Designing an antibody Fv against an LprI-like protein

The target is the lysozyme inhibitor LprI-like N-terminal domain-containing protein from Candidatus Accumulibacter.

Target sequence: MIGINGNALAPMVALIAICWLGIQENAWAANQDCTQAVSSAEMLTCANQRYEAADAELNRIYQQLASQLPQQRRGQLKAAQKAWIVFRDQNAAFVAGAAEGGTQYPILQVSELAEMTEQRTQQLQAHIQ

Starting Fv, with VH and VL each numbered sequentially: VH: QVQLKESGPGLVAPSQSLSITCTVSGLSISSSYMNWVRQPPGKGLEWLGMIRTDGSTSYNSTLKSRLSISKDNSKSQIFLKMNSLQTIDDARYYCVRTGFLSSSFTYWGQGTLVTVSA VL: QAVVTQESALTTSPGETVTLTCRSSTGAVTADDFFNWVQEKPDHLFTGLIGADSNRMPGVPARFSGSLIGDKAALTITGAQTEDEAIYFCALWGYDYAVFGGGTKLTVL

A model of the two together, with the target as the first chain:
């Protein structure tokens, strides 16, 4: 479950009682305006959005580079990428460890994943003709 | 928390079109890769296609002529349309989010059953 | 065009190590194709376990591991538990396609 933890907008038990008041339509909005995020839940939603976009772009750039390479070089690229994924996950957990036990832990973890993924895209782009 | 929920017609007459909607909460579909997968009764999984963040699509080559995938980012919805249904198309249809480089099919909907019958 | 093949069924016991395998008819020759593992439990509950051949998804128990052995992918469950009884699908994933195997029914007795 690489999902950046689906606990970004955990439903609360109190939501059942508040849902009777008809306010649930906006409690899970996936398109949070990230220039105005101030709560931990909003910040995590925004970090997830950044990471998902970075992940999708890295996938696109990886495929573009791979399509230009002969088989042996594609094998080298695949091996490097698999090693990078392991490093990415462990490094993000290390960075987030500064906030262990708090609401900032997942925000730091996902933000580091996003930053590393954006940097990886730049590294691969340098090899595209 | 991430939730994907499919909503479809249940029963479809032969030669008619199928339309299924996947409603997503807990993640932004504007920055996600979303897939449609089906499972015929008692059989394995078949990938139908995907829609990327920029709206571009890819389809299962054997079904491509009958498939259309689209989305509405503002409603957090992904759509599957499939033409010319026959009984061979009986299945449970799922929307599924995938991550980078086969970081797998991370979030699955519960699926909606579609039966093609007169 | 790839065909992904898996064992149809395997049986194990609690505490045992079991390995499920997955083969693509095209082999592992393209750099863009990665093996994935997905678990199906009743009722139609799907969970991604392994991506990128060997990357365990967050929240997946450490007893699950993915690896490549020649032209096959392997899912190993070290110390199987009764809740591991499920159907396991292997998938080959590229940027613009996916192909699922037929699934392996794992029974834990």
């Amino acid at each position: 479950m690489i999902g950046i933890n689906g606990n970004a907008l955990a439903p609360m038990v109190a939501l059942i009682a508040i849902c009777w008041l008809g306010i649930q339509e906006n409690a899970w909005a996936a398109n949070q305006d990230c220039t105005q995020a101030v709560s931990s839940a909003e910040m995590l939603t925004c970090a997830n959005q950044r990471y998902e976009a970075a992940d999708a772009e890295l996938n696109r750039i990886y495929q573009q580079l791979a399509s230009q390479l002969p088989q042996q070089r594609r094998g080298q690229l695949k091996a490097a990428q698999k090693a990078w994924i392991v490093f990415r996950d462990q490094n993000a957990a290390f960075v987030a460890g500064a906030a262990e036990g708090g609401t900032q832990y997942p925000i730091l973890q996902v933000s580091e994943l996003a930053e590393m993924t954006e940097q990886r895209t730049q590294q691969l782009q340098a090899h595209i003709q | 928390q991430v939730q994907l929920k499919e909503s479809g017609p249940g029963l479809v007459a032969p030669s008619q079109s199928l339309s299924i909607t996947c409603t997503v909460s807990g993640l932004s579909i504007s920055s996600s890769y979303m897939n449609w997968v089906r499972q015929p009764p008692g059989k394995g999984l078949e990938w139908l296609g995907m829609i990327r963040t920029d709206g571009s699509t890819s389809y299962n080559s054997t079904l491509k002529s009958r498939l259309s995938i689209s989305k509405d980012n503002s409603k957090s919805q992904i759509f599957l349309k499939m033409n010319s249904l026959q009984t061979i198309d009986d299945a449970r249809y799922y929307c599924v989010r995938t991550g980078f480089l086969s970081s797998s099919f991370t979030y699955w909907g519960q699926g909606t059953l579609v039966t093609v019958s007169a | 065009q790839a065909v992904v093949t898996q064992e149809s069924a395997l049986t194990t016991s609690p505490g045992e190590t079991v390995t499920l395998t997955c083969r693509s008819s095209t082999g592992a020759v393209t750099a863009d194709d990665f093996f994935n593992w997905v678990q199906e439990k009743p009722d139609h509950l799907f969970t991604g376990l392994i991506g990128a051949d060997s990357n365990r998804m967050p929240g997946v128990p450490a007893r699950f591991s993915g690896s490549l052995i020649g032209d096959k992918a392997a899912l190993t469950i070290t110390g199987a538990q009764t809740e591991d009884e499920a159907i396991y699908f292997c998938a080959l994933w590229g940027y613009d396609y996916a192909v699922f195997g037929g699934g392996t029914k794992l029974t834990v007795l």

All structures and binding effects described here come from computer prediction, not laboratory measurement.

Round 1. Is VH Leu101Ile, in CDR-H3, predicted to strengthen or weaken binding? Neither; predicted binding stays about the same. Leucine rests against the target's Tyr62 and Gln81. Isoleucine also reaches Leu58, Asn59 and Ile85 and makes a backbone hydrogen bond with Asn59. However, the pose shifts and VH Phe100 stops packing on the target's Asp55, which may cancel the gain. The starting design remains the parent.

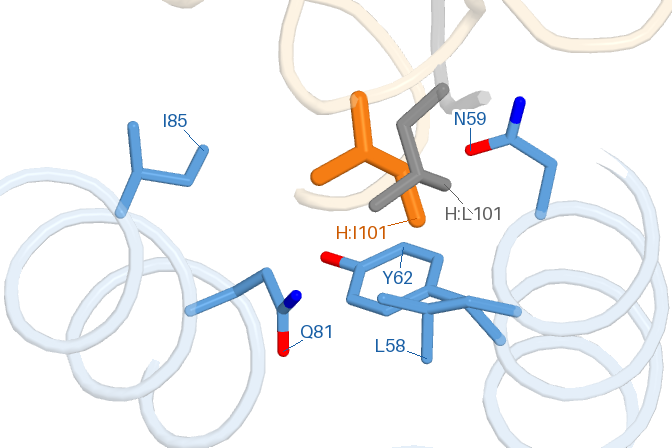
VH Leu101Ile, with the old side chain gray, the new one orange, and target residues Leu58, Asn59, Tyr62, Gln81 and Ile85 blue. Throughout, dashed lines are the polar contacts of just the one model drawn; the discussion ignores those that don't recur across predictions.

Round 2. Is the predicted effect of VH Ser31Val, in CDR-H1, positive, negative or null? Positive. Serine touches the target's Glu52, while valine, in an adjusted pose, covers both Glu52 and Ala53. A small nonpolar branch plausibly suits the alanine's methyl group and the glutamate's hydrocarbon stem. This variant becomes the parent.

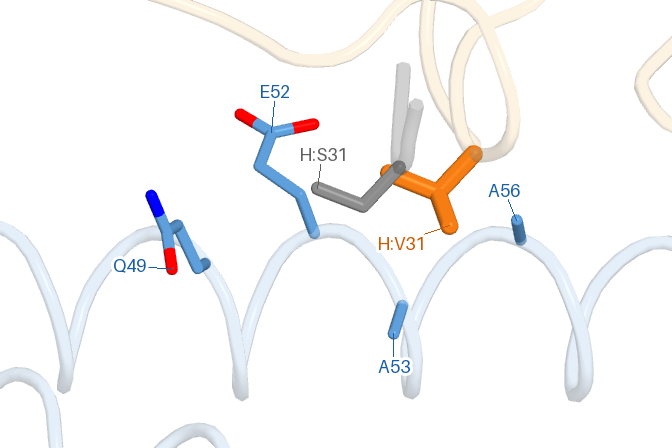
VH Ser31Val beside target residues Gln49, Glu52, Ala53 and Ala56.

Round 3. Is VH Phe100Tyr, in CDR-H3, likely to hurt the interaction? Yes, it is predicted to hurt. Phenylalanine packs against the target's Asp55, Leu58, Asn59, Tyr62 and Gln81. Tyrosine keeps a backbone hydrogen bond with Asp55 and finds Ile85, but the pose moves and packing on Asp55, Leu58 and Gln81 disappears. In this parent, the added hydroxyl seems to cost the ring its snug fit. The mutation is dropped.

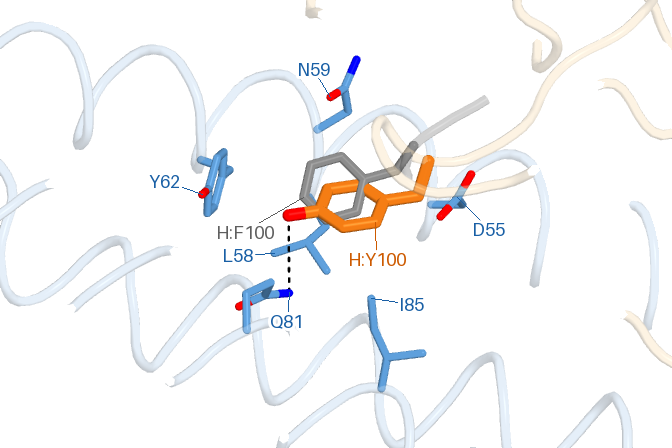
VH Phe100Tyr among target residues Asp55, Leu58, Asn59, Tyr62, Gln81 and Ile85.

Round 4. Do VH Arg97Asn, VL Phe34His and VL Asp53Leu together weaken the interaction? Yes, the model predicts a large loss and cannot place the variant reliably. In the parent, VH Arg97 in CDR-H3 forms a salt bridge with the target's Glu52, VL Phe34 in CDR-L1 lies against Lys78 and Lys82, and VL Asp53 in CDR-L2 pairs with Lys82. Removing complementary charges is a plausible cause, though no single mutation can be blamed. The parent stays.

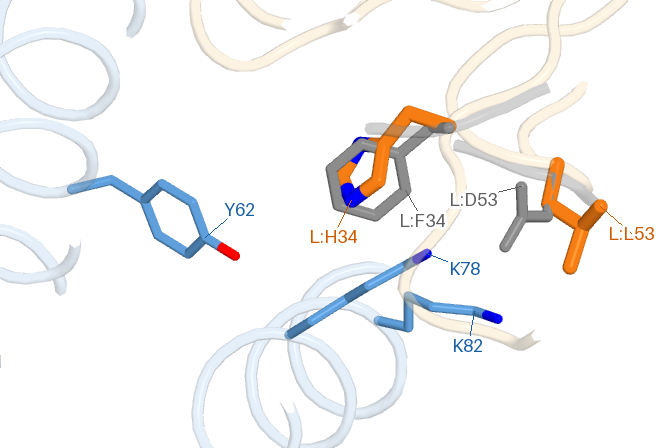
VL Phe34His and Asp53Leu laid onto the parent's pose, near target residues Tyr62, Lys78 and Lys82.

Round 5. Is VL Asp32Phe, in CDR-L1, a favourable change? No, it is predicted to be unfavourable. Aspartate forms a salt bridge with the target's Arg74. Phenylalanine lies against Ala66, Ser67 and Arg74 in a shifted pose, and VL Ala31 gains a backbone hydrogen bond with the target's Tyr62. Here these gains apparently fail to repay the lost charge pair, and the parent is unchanged.

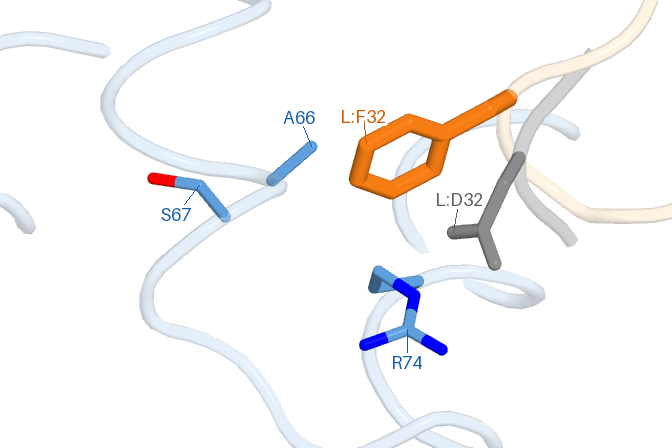
VL Asp32Phe beside target residues Ala66, Ser67 and Arg74.

Round 6. Is VL Tyr95Trp, in CDR-L3, predicted to strengthen or weaken binding? Neither; the prediction hardly changes. Tyrosine touches the target's Gln63, and tryptophan extends to Asn59 as the pose adjusts. Either ring seems able to lie over these amide side chains, with no evident reward for extra size. Tyrosine is retained.

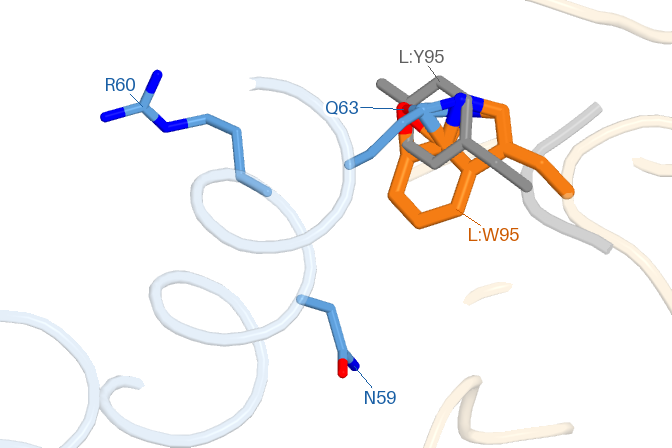
VL Tyr95Trp near target residues Asn59, Arg60 and Gln63.

Round 7. Is the combined effect of VH Leu101Ile, VL Asp32Phe and VL Trp93Asn on predicted affinity positive, negative or null? Positive. Where VH Leu101 only grazes the target's Gln81 and Ile85 in this parent, isoleucine nestles against Leu58, Asn59, Tyr62 and Gln81, with a backbone hydrogen bond to Asn59. VL Phe32 trades the salt bridge for packing on the target's Gln63 and Arg74. VL position 93, in CDR-L3, makes no lasting target contact with either side chain. The pose shifts, and VH Arg97 gains a salt bridge with the target's Asp55.

Singly, the first mutation was neutral in the starting design, the second was harmful and the third is untested, so credit belongs to the set. All three enter the new parent.

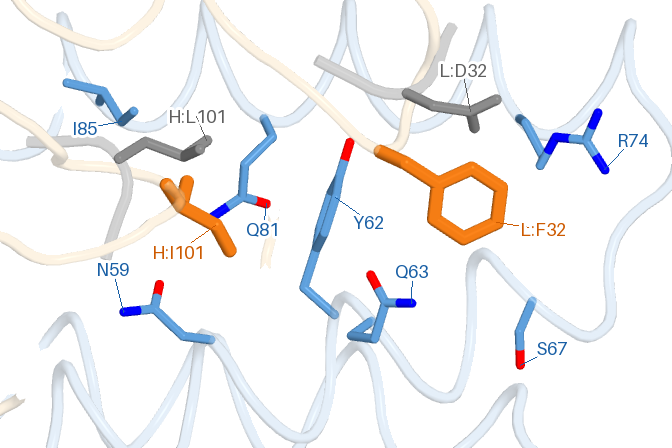
VH Leu101Ile and VL Asp32Phe with target residues Asn59, Tyr62, Gln63, Ser67, Arg74, Gln81 and Ile85.

Round 8. Is VL Asn55Ile, in CDR-L2, likely to hurt the interaction? Yes, it is predicted to hurt badly. Asparagine sits against the target's Ile85, and isoleucine adds Val86, seemingly a good hydrophobic match. But the pose changes: VH Tyr33 loses its hydrogen bond to the target's Ala56 backbone and its packing on Asn59, and VH Arg97 loses its bridge to Asp55. The local gain appears to pull the antibody out of position elsewhere, and asparagine is kept.

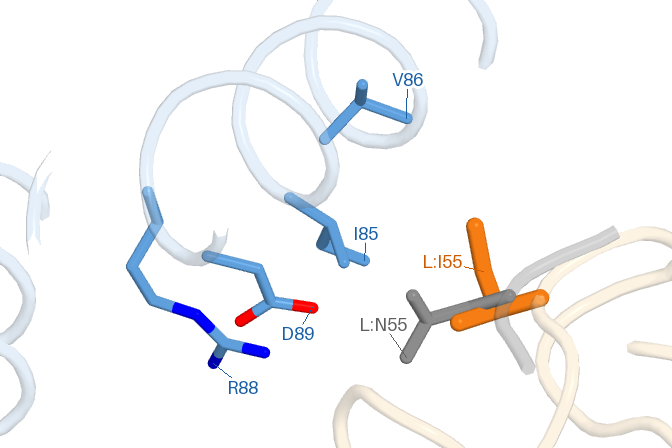
VL Asn55Ile near target residues Ile85, Val86, Arg88 and Asp89.

Round 9. Does VH Tyr33Leu, in CDR-H1, weaken the interaction? Yes, predicted binding falls sharply, with no dependable pose. Tyrosine hydrogen-bonds to the backbone of the target's Ala56 and packs against Ala56 and Asn59. Leucine has neither the hydroxyl nor the long, flat ring, and probably cannot replace that anchor. The parent stands.

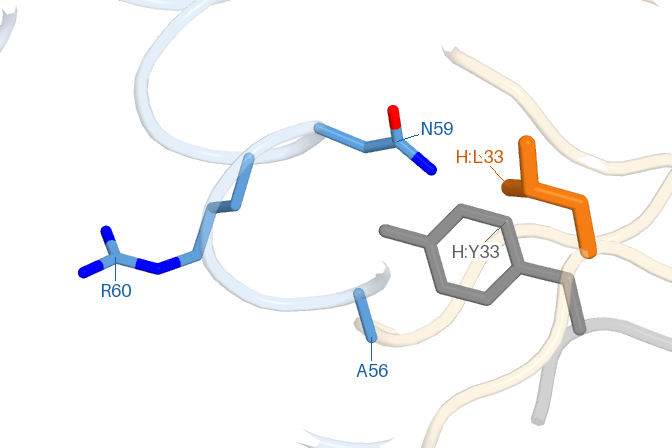
VH Tyr33Leu beside target residues Ala56, Asn59 and Arg60.

Round 10. Are VH Val31Ser, Phe100Tyr and Ile101Leu favourable together? No, they are predicted to be strongly unfavourable, and the binding position becomes uncertain. In the parent, VH Val31 covers the target's Glu52 and Ala53, VH Phe100 meets Asn59 and Tyr62, and VH Ile101 fits among Leu58, Asn59, Tyr62 and Gln81. Undoing the earlier changes at positions 31 and 101 may loosen that packing, but this round cannot separate the three effects. None is kept.

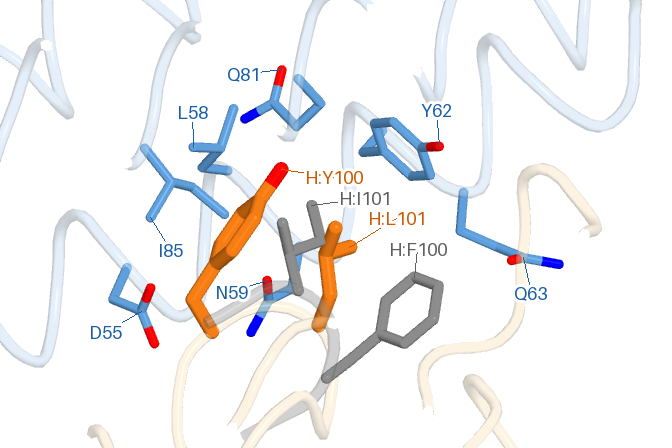
VH Phe100Tyr and Ile101Leu laid onto the parent's pose, among target residues Asp55, Leu58, Asn59, Tyr62, Gln63, Gln81 and Ile85.

Round 11. Is VH Phe100Tyr alone predicted to strengthen or weaken the present parent's binding? It is predicted to strengthen it greatly. The contacts do not explain why: both rings pack on the target's Asn59 and Tyr62, while VH Arg97 loses its bridge to Asp55 and VL Phe34 leaves Lys82. The same mutation hurt in round 3, so the changes from round 7 may have created a setting that suits tyrosine. This variant becomes the parent.

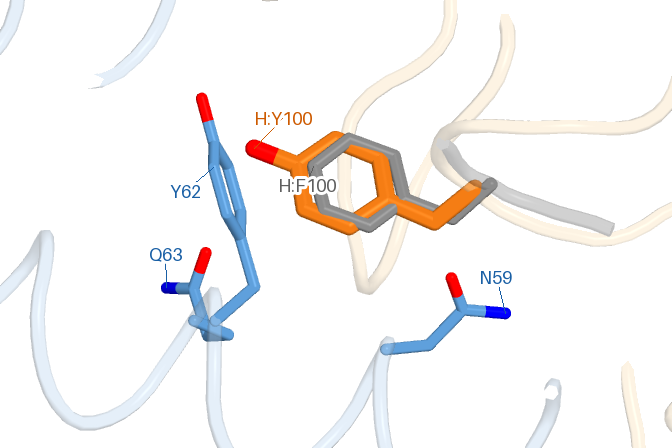
VH Phe100Tyr beside target residues Asn59, Tyr62 and Gln63.

Round 12. Is the predicted effect of VH Arg97Leu, VL Asn55Arg and VL Tyr95Leu positive, negative or null? Strongly negative, and the model settles on no trustworthy pose. The mutations remove the VH charge paired with the target's Glu52, put a long cation where VL Asn55 meets Ile85, and take away the VL ring lying over Asn59, Arg60 and Gln63. Any of these could contribute. The parent is retained.

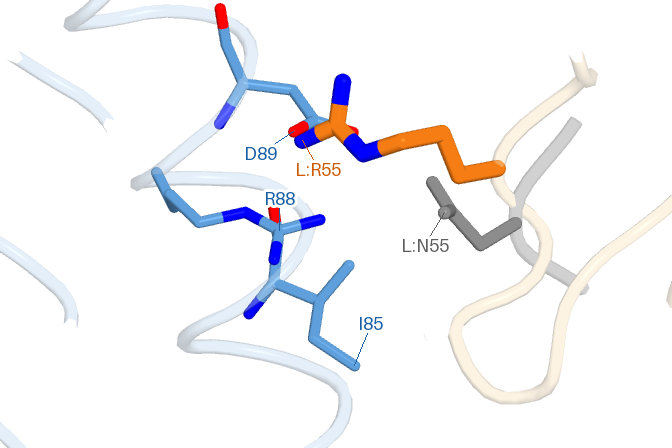
VL Asn55Arg laid onto the parent's pose, near target residues Ile85, Arg88 and Asp89.

Round 13. Are VH Gly99Glu, VL Asp53Glu and VL Ser54Ala likely to hurt the interaction? Yes, the predicted loss is large, and the complex cannot be modelled with confidence. In the parent, VH Gly99 in CDR-H3 brushes the target's Asn59, VL Asp53 bridges Lys78 and Lys82, and neighbouring VL Ser54 skims Lys82. Glutamate might crowd the loop in place of glycine, or preserve aspartate's charge at the wrong reach, but the cause is unresolved. All three are discarded.

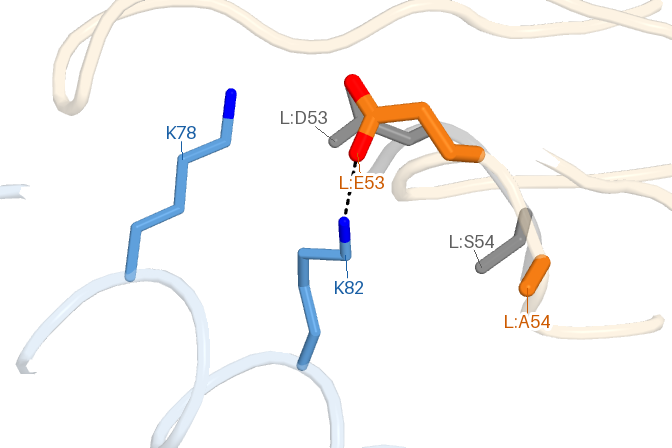
VL Asp53Glu and Ser54Ala near target residues Lys78 and Lys82.

Round 14. Does VL Asp53Gln weaken the interaction? Yes, predicted binding drops steeply, leaving no convincing pose. Glutamine is longer and uncharged, so it cannot reproduce the salt bridges with the target's Lys78 and Lys82. This lone mutation suggests that the aspartate matters in its own right, and it stays.

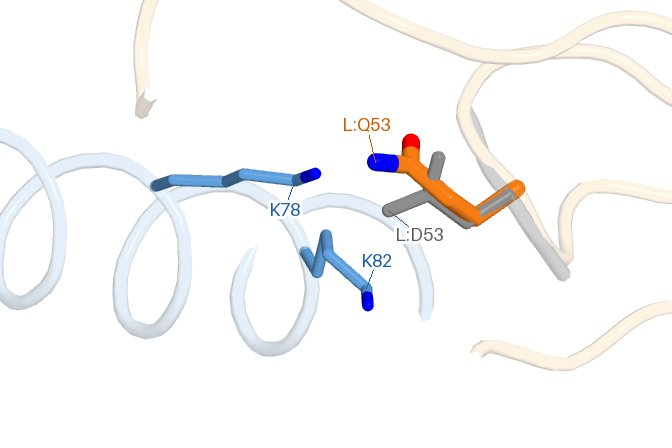
VL Asp53Gln laid onto the parent's pose, beside target residues Lys78 and Lys82.

Round 15. Is VH Ser32Pro, in CDR-H1, a favourable change? No, it is predicted to be highly unfavourable. Serine hydrogen-bonds to the target's Glu52, which proline scarcely reaches. VH Leu27 also loses contact with Glu52, although VL Phe34 regains Lys82. Proline lacks a hydrogen-bond donor and constrains the backbone, so it probably disturbs the loop's hold on this glutamate. Serine is kept.

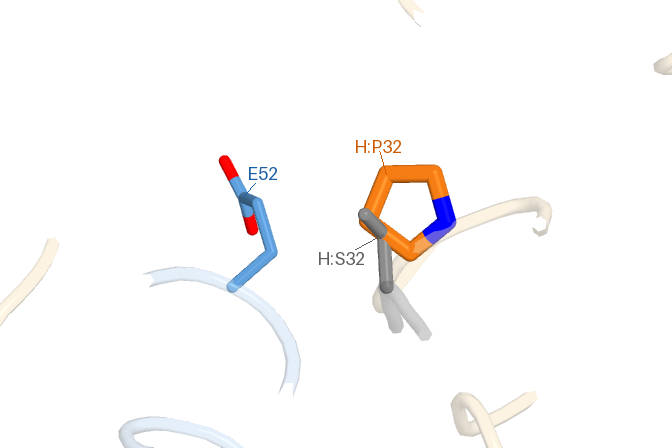
VH Ser32Pro beside target residue Glu52.

The best design is the one from round 11, carrying VH Ser31Val, Phe100Tyr and Leu101Ile with VL Asp32Phe and Trp93Asn. It is predicted to bind far better than the starting Fv, with a confidently modelled interface.

Final sequence: VH: QVQLKESGPGLVAPSQSLSITCTVSGLSISVSYMNWVRQPPGKGLEWLGMIRTDGSTSYNSTLKSRLSISKDNSKSQIFLKMNSLQTIDDARYYCVRTGYISSSFTYWGQGTLVTVSA VL: QAVVTQESALTTSPGETVTLTCRSSTGAVTAFDFFNWVQEKPDHLFTGLIGADSNRMPGVPARFSGSLIGDKAALTITGAQTEDEAIYFCALNGYDYAVFGGGTKLTVL

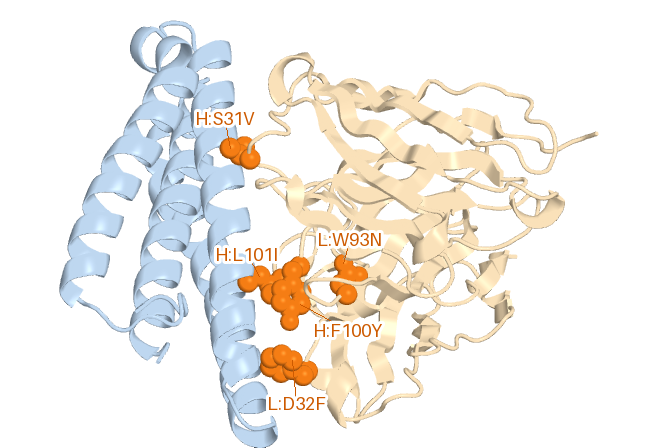
The whole final complex, with the target pale blue, the binder pale orange, and side chains that differ from the start as orange spheres.

What does this target want from a binder? The predictions favour complementary charges on either side of a closely packed helical surface. The target's Glu52 is met by a positive charge at VH Arg97 and a small hydrogen-bond donor at VH Ser32, with nonpolar VH Val31 extending over Ala53. Its Lys78 and Lys82 favour the short, acidic VL Asp53.

Between these sites, the model favours VH Tyr33 hydrogen-bonded to the target's Ala56 backbone, with VH Tyr100 and branched VH Ile101 packed around Asn59 and Tyr62. Either tyrosine or tryptophan serves at VL position 95, near the target's Gln63. VH Tyr100 and VL Phe32, the latter against the target's Arg74, succeed only alongside other mutations and should not be assumed to transfer alone.

The predictions argue against neutralising VL Asp53, putting proline at VH position 32 or leucine at VH position 33, and replacing VL Asn55 with isoleucine. They favour extra contact only when the rest of the interface stays well seated.